The target is LYR motif-containing protein 9, from Euteleostomi, possibly a single domain of it: MAPLPGAELVQTPLQLYRYLLRCCRQLPTKGIQEHYKHAVRQSFQVHSDEDNSERIQQIIKRAIEDADWIMNKYRKQN

The starting binder is a 124-residue nanobody (VHH): QVQLQESGGGLVQAGGSLRLSCAASGRTSSIDYMGWFRQAPGKEREFVATVSWSRGSTVYADFVKGRFTLSRDNAKNMVYLQMNSLKPEDTAVYYCGASRGSPVFPEYELYDYWGQGTQVTVSS

Predicted starting complex, target first:
Amino acid sequence: MAPLPGAELVQTPLQLYRYLLRCCRQLPTKGIQEHYKHAVRQSFQVHSDEDNSERIQQIIKRAIEDADWIMNKYRKQN
Amino acid sequence: QVQLQESGGGLVQAGGSLRLSCAASGRTSSIDYMGWFRQAPGKEREFVATVSWSRGSTVYADFVKGRFTLSRDNAKNMVYLQMNSLKPEDTAVYYCGASRGSPVFPEYELYDYWGQGTQVTVSS
């Protein structure tokens, strides 16, 4: 499941970056939002040298799944 | 099945250095990322550093600020965390973690394999 609408339109690293930042803004506190915004920025440094299109798509798919997991974790009580 | 074993923890004075090692065994070909997390008493396990097994790219938590260096040795299935300029707030159990995929987020629940941990204690 996608955490926000528009996940199917994410095809590039830049689109993924923007999408994940939108997901972070939905988290319940500013402290949690900033924690995960920072994580997103650092993750793009790790993957910045990736130029294989299949690997990029695997990374995008995993990132959207992980974002969904994180958002569900913080929605548990409501 | 992957097994991780940490070593190199101990007691050190502030300003000192330690080098942690993590040996992976088992089906190590399934590992995409390896790294270190830490847990201080009463806190959740927090990200320290991770490295891509195939590409060697590393990511560090902000609190590291250049003090720690993560390296890997694929031939030996090892990662190493060189910790310099240690501070009392670095005191924690350090856990080696590995993931079968490429986690975008440094969330410990997204890593698949864990060691038992090694204690690092930094005295003032």
């Amino acid at each position: 499941m996608a955490p926000l609408p528009g996940a199917e339109l994410v095809q590039t690293p830049l689109q993924l970056y923007r999408y994940l930042l939108r997901c972070c803004r939905q988290l319940p506190t500013k402290g949690i939002q900033e924690h995960y915004k920072h994580a997103v920025r650092q993750s793009f440094q790790v993957h910045s040298d990736e130029d294989n299109s299949e690997r990029i798509q695997q990374i995008i798919k995993r990132a959207i799944e992980d974002a969904d997991w994180i958002m569900n974790k913080y929605r548990k009580q409501n | 099945q992957v097994q991780l074993q940490e070593s190199g923890g101990g007691l050190v004075q502030a300003g000192g250095s330690l080098r942690l090692s993590c040996a992976a065994s088992g089906r190590t070909s399934s590992i995409d990322y390896m790294g270190w997390f830490r847990q201080a008493p009463g806190k959740e396990r927090e990200f320290v550093a991770t490295v891509s097994w195939s590409r060697g790219s590393t990511v560090y938590a902000d609190f590291v600020k250049g003090r720690f260096t993560l390296s890997r040795d694929n031939a030996k299935n090892m990662v190493y965390l060189q910790m310099n300029s240690l501070k009392p707030e670095d005191t924690a159990v350090y856990y080696c973690g590995a993931s079968r995929g490429s986690p975008v987020f440094p969330e410990y629940e997204l890593y698949d394999y864990w060691g038992q941990g090694t204690q690092v204690t930094v005295s003032s």

The site is mostly helical. It includes the target's L20, a stretch from H35 to H47, and a stretch from R55 to K73, along with the loop residues D49 and E50. At the start, the nanobody's CDR3 lies against target residues such as Y36, V40, D66 and W69, while CDR1 and CDR2 meet the area from Q42 to E50. Each chain is numbered sequentially, without an antibody numbering scheme, and both have an R55.

All structures and binding changes here are computational predictions, not experimental observations. Each trial is built on and compared with the reference, meaning the best design up to that point.

## Trial 1: R55A

With R55A in CDR2, predicted binding holds steady versus the reference. The binder's arginine forms salt bridges with the target's D49 and E50, whereas alanine makes no stable contact. These charge pairs apparently add little, perhaps because water competes for them. The starting design remains the reference.

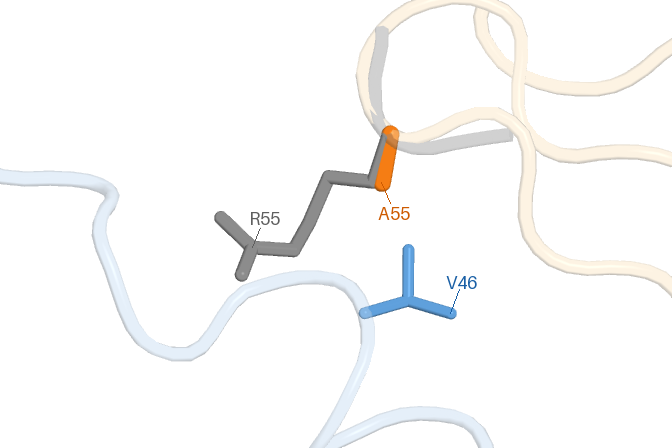
R55A near target V46, with the old binder laid onto the new pose; close-ups show the old side chain in gray, the new in orange and target residues in blue. These views use one predicted model apiece and draw its polar contacts as dashes; only those that persist from model to model count as bonds in the text.

## Trial 2: S102D

For the S102D variant, we'd expect weaker binding than the reference's. This CDR3 serine hydrogen-bonds to the target's R55. Aspartate might seem a natural partner for arginine, but the variant has no reliable pose, so contacts cannot explain the loss. Serine stays.

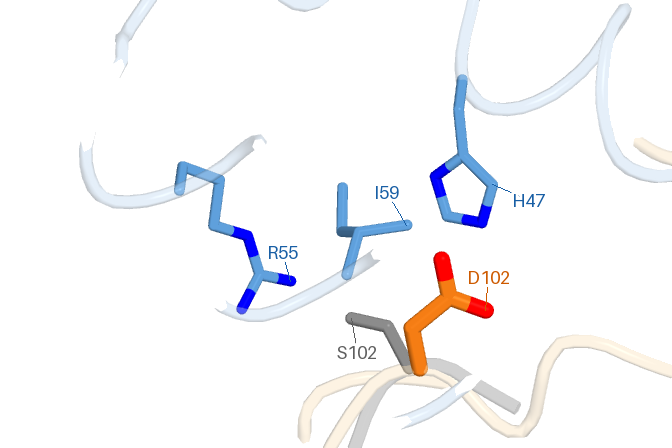
S102D laid onto the earlier design's pose, with target H47, R55 and I59.

## Trial 3: Y33F and S57T

The variant with Y33F in CDR1 and S57T in CDR2 shows essentially unchanged predicted binding. Both new residues still pack against target V46, but position 33 loses its hold on H47, and position 57 its hydrogen bond to the V46 backbone. Elsewhere, binder V104 gains target V40 and binder Y60 lets go of Q42. The lost hydrogen bonds seem dispensable, though new packing may compensate. Neither substitution is kept.

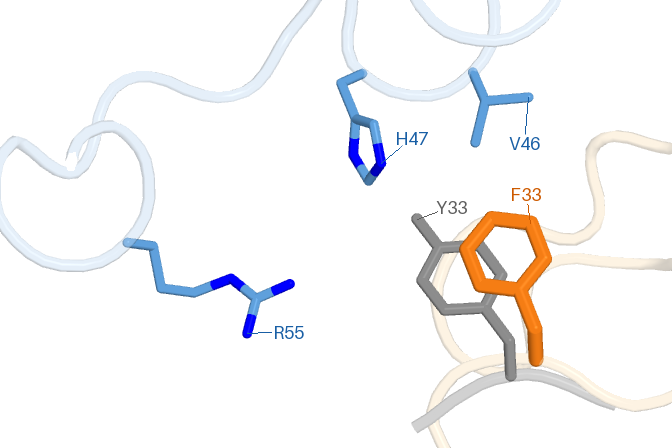
Y33F with target V46, H47 and R55.

## Trial 4: R55M and P103Y

With R55M and P103Y, the binder likely ranks alongside the reference. Methionine touches target D49 but cannot form salt bridges, and the CDR3 tyrosine rests on H47 where proline rested on R62. The binder's Y33 loses its packing and S57 its hydrogen bond, while its L110 reaches I70 and its D112 pairs with R62. Gains and losses may cancel, and the reference stands.

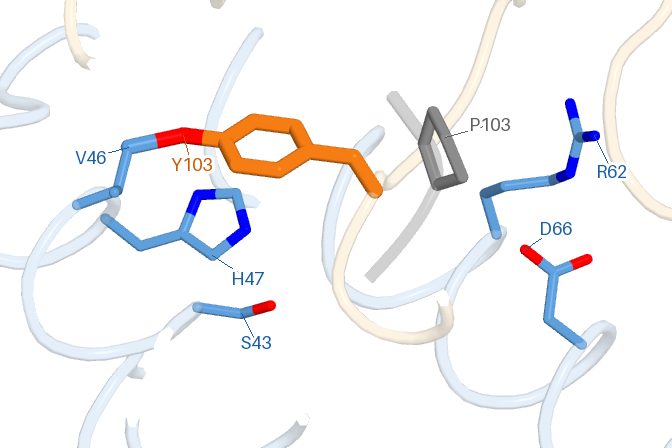
P103Y with target S43, V46, H47, R62 and D66.

## Trial 5: Y33N

Under Y33N, target binding is predicted to be preserved. The smaller asparagine gives up the tyrosine's contacts with target V46 and H47, and binder S57 again loses its hydrogen bond. Together with trial 3, this suggests that the starting design depends little on Y33. The substitution is not adopted.

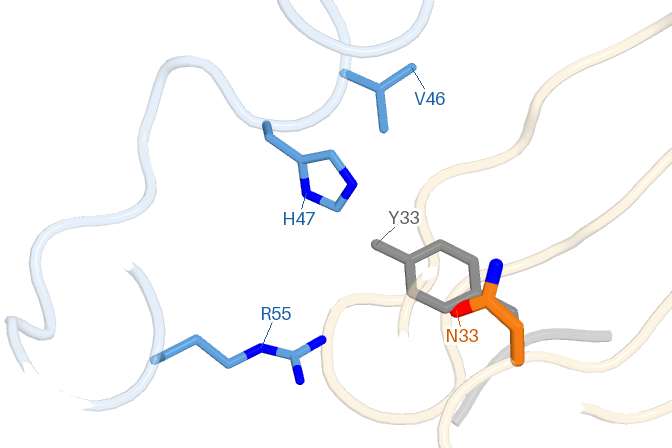
Y33N with target V46, H47 and R55.

## Trial 6: P106S

In this binder, P106S reduces predicted binding. The CDR3 proline lies against target A39, and with serine there is no dependable pose to examine. Proline restricts the backbone, so it may help shape the loop between F105 and E107. It is retained.

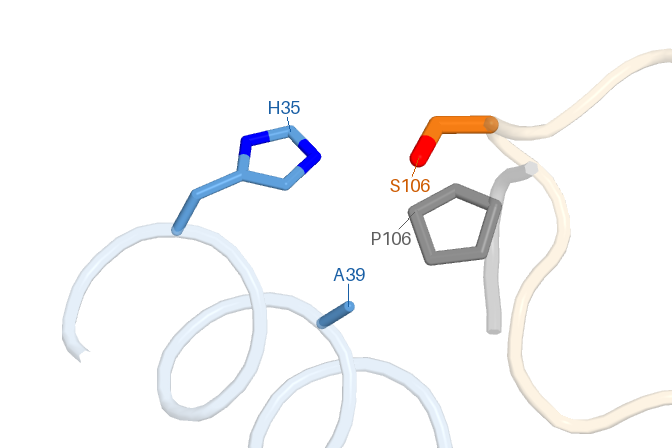
P106S with target H35 and A39.

## Trial 7: E107D

With E107D in CDR3, predicted binding improves over the reference. Aspartate keeps the glutamate's hydrogen bond to target Y36, its packing on Y36 and W69, and its salt bridge with K73, and also touches I70. Binder S57 loses its hydrogen bond and P103 its contact with R62. The shorter acid plausibly holds the same partners with less flexibility to give up. This variant becomes the reference.

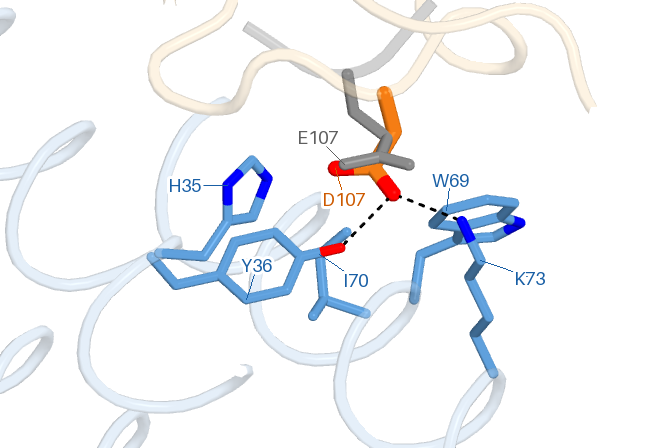
E107D with target H35, Y36, W69, I70 and K73.

## Trial 8: V104M

For the V104M variant, we'd expect much stronger binding than the reference's. Valine at this CDR3 position touches target S43 and A63. Methionine extends the packing to L20 and D66, and its backbone hydrogen-bonds to S43 and D66. Binder P103 regains R62, while F105 cedes L20 and P106 eases off A39.

A long, unbranched, nonpolar side chain seems to fill the space between the helices better than valine, and may seat the backbone for hydrogen bonding. V104M joins E107D in the reference.

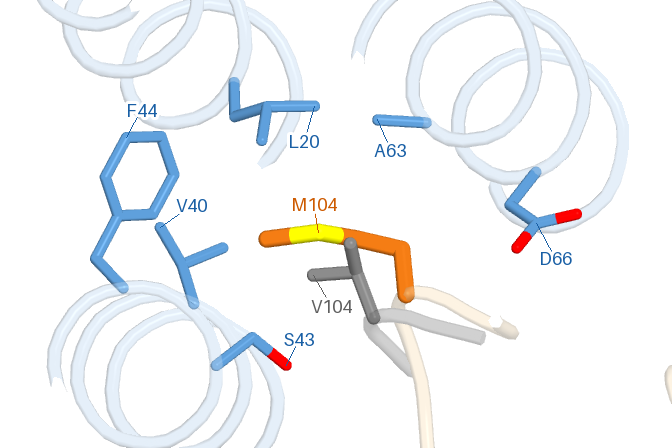
V104M with target L20, V40, S43, F44, A63 and D66.

## Trial 9: D32S and L110M

The variant with D32S in CDR1 and L110M in CDR3 shows sharply reduced predicted binding. Serine loses the salt bridge that D32 makes with the target's R55 in the reference. Methionine keeps leucine's backbone hydrogen bond to R62 and its packing on D66 and W69, and adds I70. Binder Y60 and P103 lose their contacts with Q42 and R62, respectively. Either substitution could be responsible, and both are dropped.

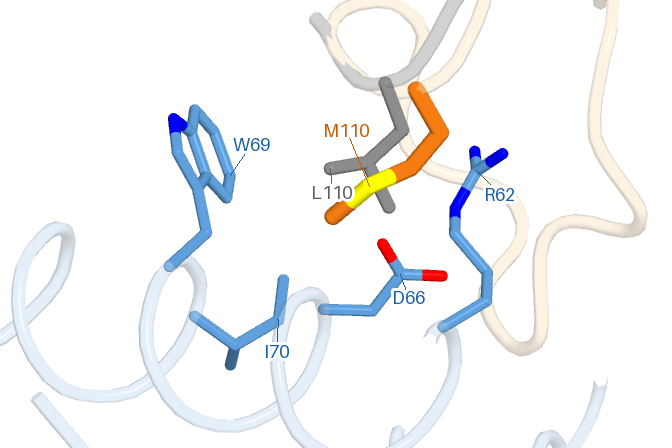
L110M with target R62, D66, W69 and I70.

## Trial 10: L110V

With L110V, the binder likely ranks far below the reference. No trustworthy pose emerges for this variant. Valine is shorter and branches closer to the backbone, so it may be unable to lie across target D66 and W69 as leucine does. Leucine stays.

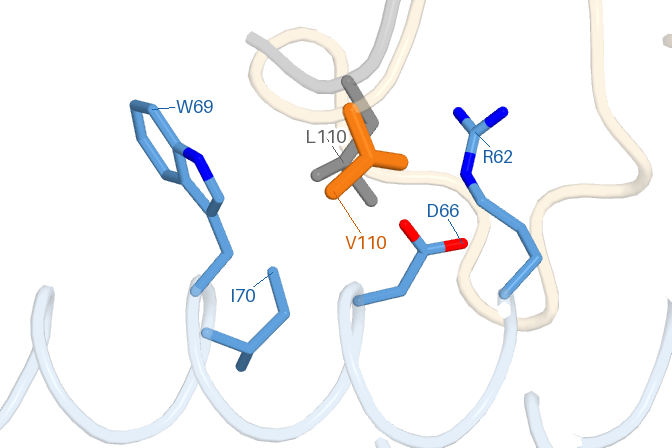
L110V with target R62, D66, W69 and I70.

## Trial 11: L110F

Under L110F, predicted target binding is greatly diminished. Phenylalanine retains leucine's contacts and reaches target I70, and the binder's E44, F105 and P106 pick up K73, L20 and A39, respectively. However, binder M104 loses both its packing and its hydrogen bond with D66, and P103 leaves R62. The ring may shift the loop at the expense of more valuable contacts. The reference is unchanged.

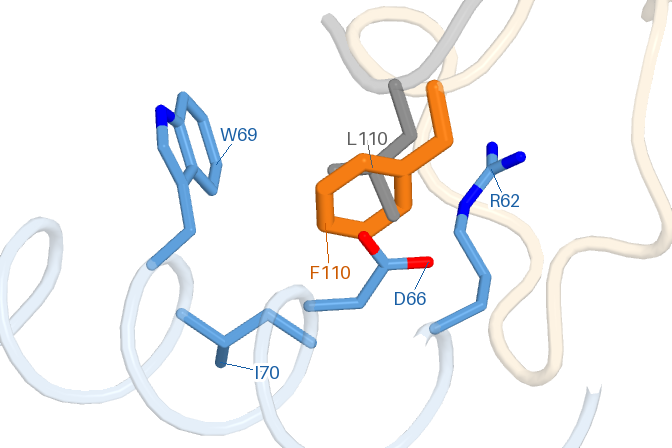
L110F with target R62, D66, W69 and I70.

## Trial 12: S52L and V59I

In this binder, the CDR2 pair S52L and V59I boosts predicted binding. Serine 52 has no lasting target contact, but leucine packs against V46 and H47. Isoleucine keeps valine's contacts with Q42 and V46. The binder's R55 and S57 also settle against D49 and V46, and S102 recovers its hydrogen bond to the target's R55.

Better nonpolar coverage around V46 is a plausible cause, although neither substitution is tested alone. Both enter the reference.

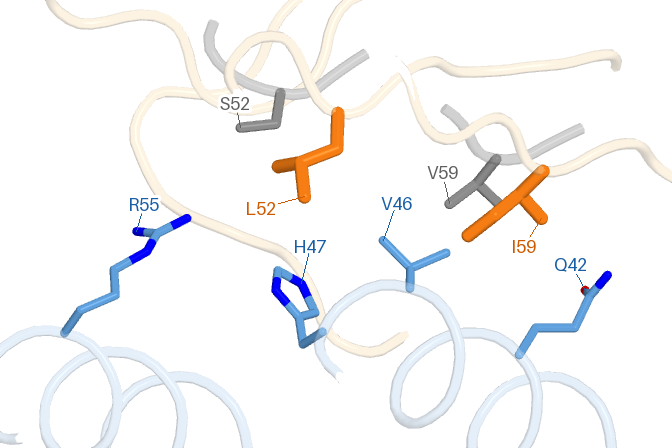
S52L and V59I with target Q42, V46, H47 and R55.

## Trial 13: S102R

With S102R, predicted binding deteriorates versus the reference. Arginine hydrogen-bonds to target H47, pairs with E50, and packs against the target's H47, R55 and I59. It also replaces serine's hydrogen bond to that R55 with a nearby like charge. Binder D32 loses its salt bridge, and binder R55 its packing on D49. Since aspartate also fares worse, the position seems to suit a small, neutral residue. Serine is kept.

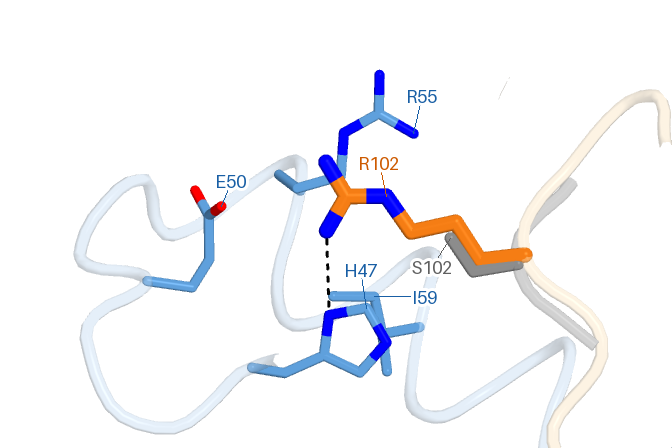
S102R with target H47, E50, R55 and I59.

## Trial 14: P103N

For the P103N variant, we'd expect much weaker binding than the reference's. Asparagine still touches target R62 and binder F105 regains L20, but M104 loses its backbone hydrogen bond to D66. Proline may help position the neighboring methionine. Tyrosine was tolerated in trial 4, alongside R55M and before M104 was present, so any need for proline may depend on context. P103 stays.

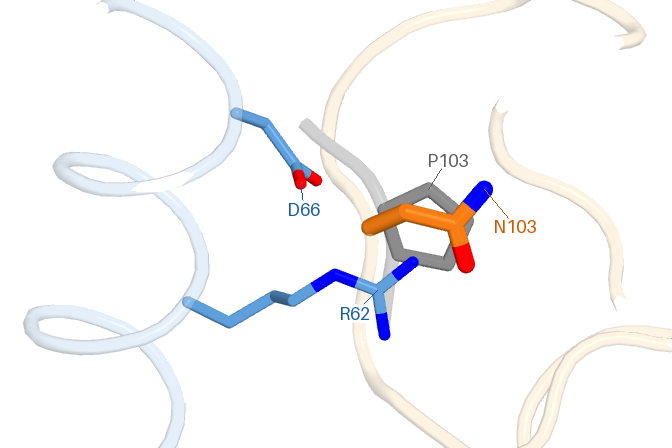
P103N with target R62 and D66.

## Trial 15: L110Y

The L110Y variant shows a large reduction in predicted binding. Tyrosine packs on target D66, W69 and I70 and hydrogen-bonds to the D66 backbone, but leucine's backbone bond to R62 disappears. Binder D107 comes off W69, while F105 gains A67. With smaller and larger replacements both faring poorly, leucine's particular shape appears to matter, and it remains in place.

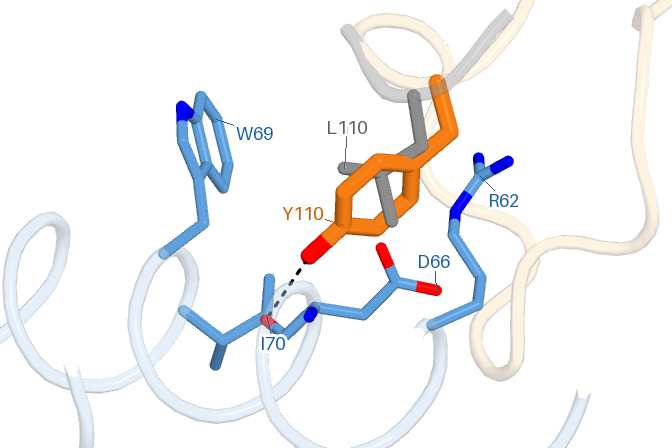
L110Y with target R62, D66, W69 and I70.

## Trial 16: D32I and E109D

With D32I and E109D, the binder likely ranks far below the reference. Isoleucine cannot form the salt bridge to the target's R55, and binder S102 loses its hydrogen bond there too. In CDR3, aspartate 109 still touches W69 but loses glutamate's salt bridge with K73, perhaps for lack of reach. The two effects cannot be separated, and neither substitution is kept.

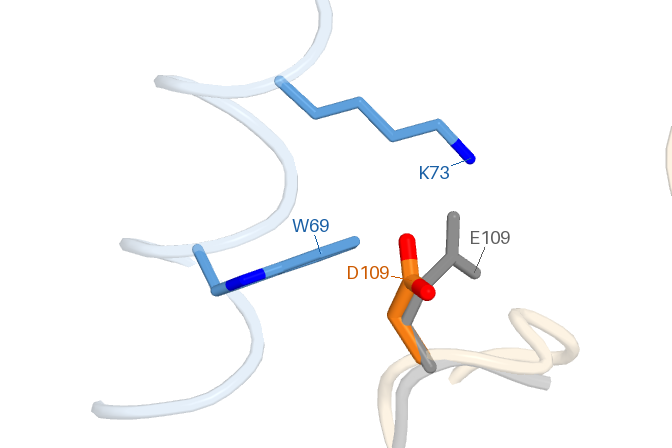
E109D with target W69 and K73.

## Trial 17: P106E

Under P106E, predicted target binding is greatly diminished. The reference's proline only grazes target H35 and A39, and the glutamate variant yields no reliable pose. As with serine, a loss of loop shape is a more plausible explanation than a loss of direct contact. Proline is retained.

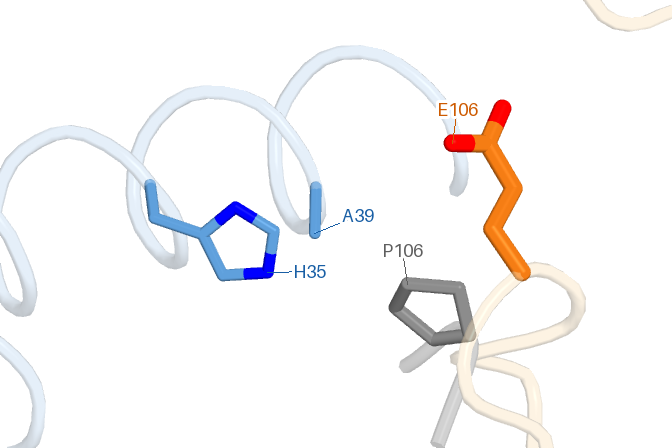
P106E with target H35 and A39.

## The resulting design

The best design overall comes from trial 12 and carries S52L, V59I, V104M and E107D. It is predicted to bind far better than the start, with a confidently modelled interface.

Its sequence is: QVQLQESGGGLVQAGGSLRLSCAASGRTSSIDYMGWFRQAPGKEREFVATVLWSRGSTIYADFVKGRFTLSRDNAKNMVYLQMNSLKPEDTAVYYCGASRGSPMFPDYELYDYWGQGTQVTVSS

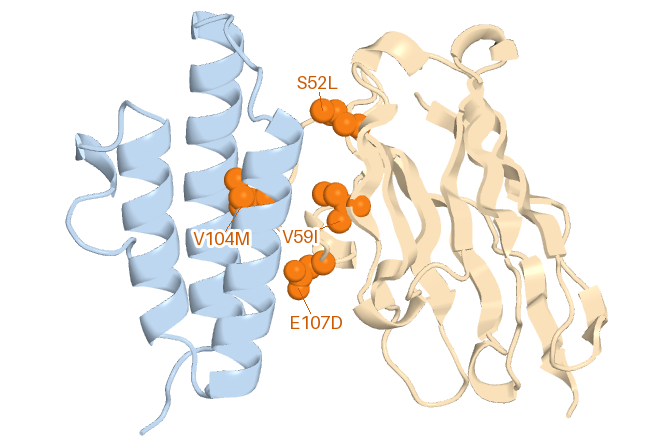
The final complex, with the target in pale blue, the binder in pale orange and the side chains that differ from the start as orange spheres.

## What this target wants

The predictions favor a binder anchored by CDR3. Position 104 does best with a long, flexible, nonpolar methionine that reaches target L20 while its backbone bonds to S43 and D66. Beside it, F105, which is never varied, covers Y36, V40 and I70. Position 107 prefers the short acid aspartate, facing Y36, W69 and K73, and position 110 prefers leucine against D66 and W69. Prolines at 103 and 106 and a small, neutral serine at 102 appear to support this arrangement.

In CDR2, the predictions favor the nonpolar pair L52 and I59 around target V46. The binder's D32 and E109 are worth keeping opposite the target's R55 and K73, though the evidence comes only from paired substitutions. Binder positions 33, 55 and 57 look more forgiving, at least in the starting design.

The changes to avoid are either charge at 102, asparagine at 103, serine or glutamate at 106, and valine or an aromatic ring at 110, where methionine is also suspect. Extra contacts do not by themselves improve predicted binding, especially when they come at the cost of M104's hold on target D66.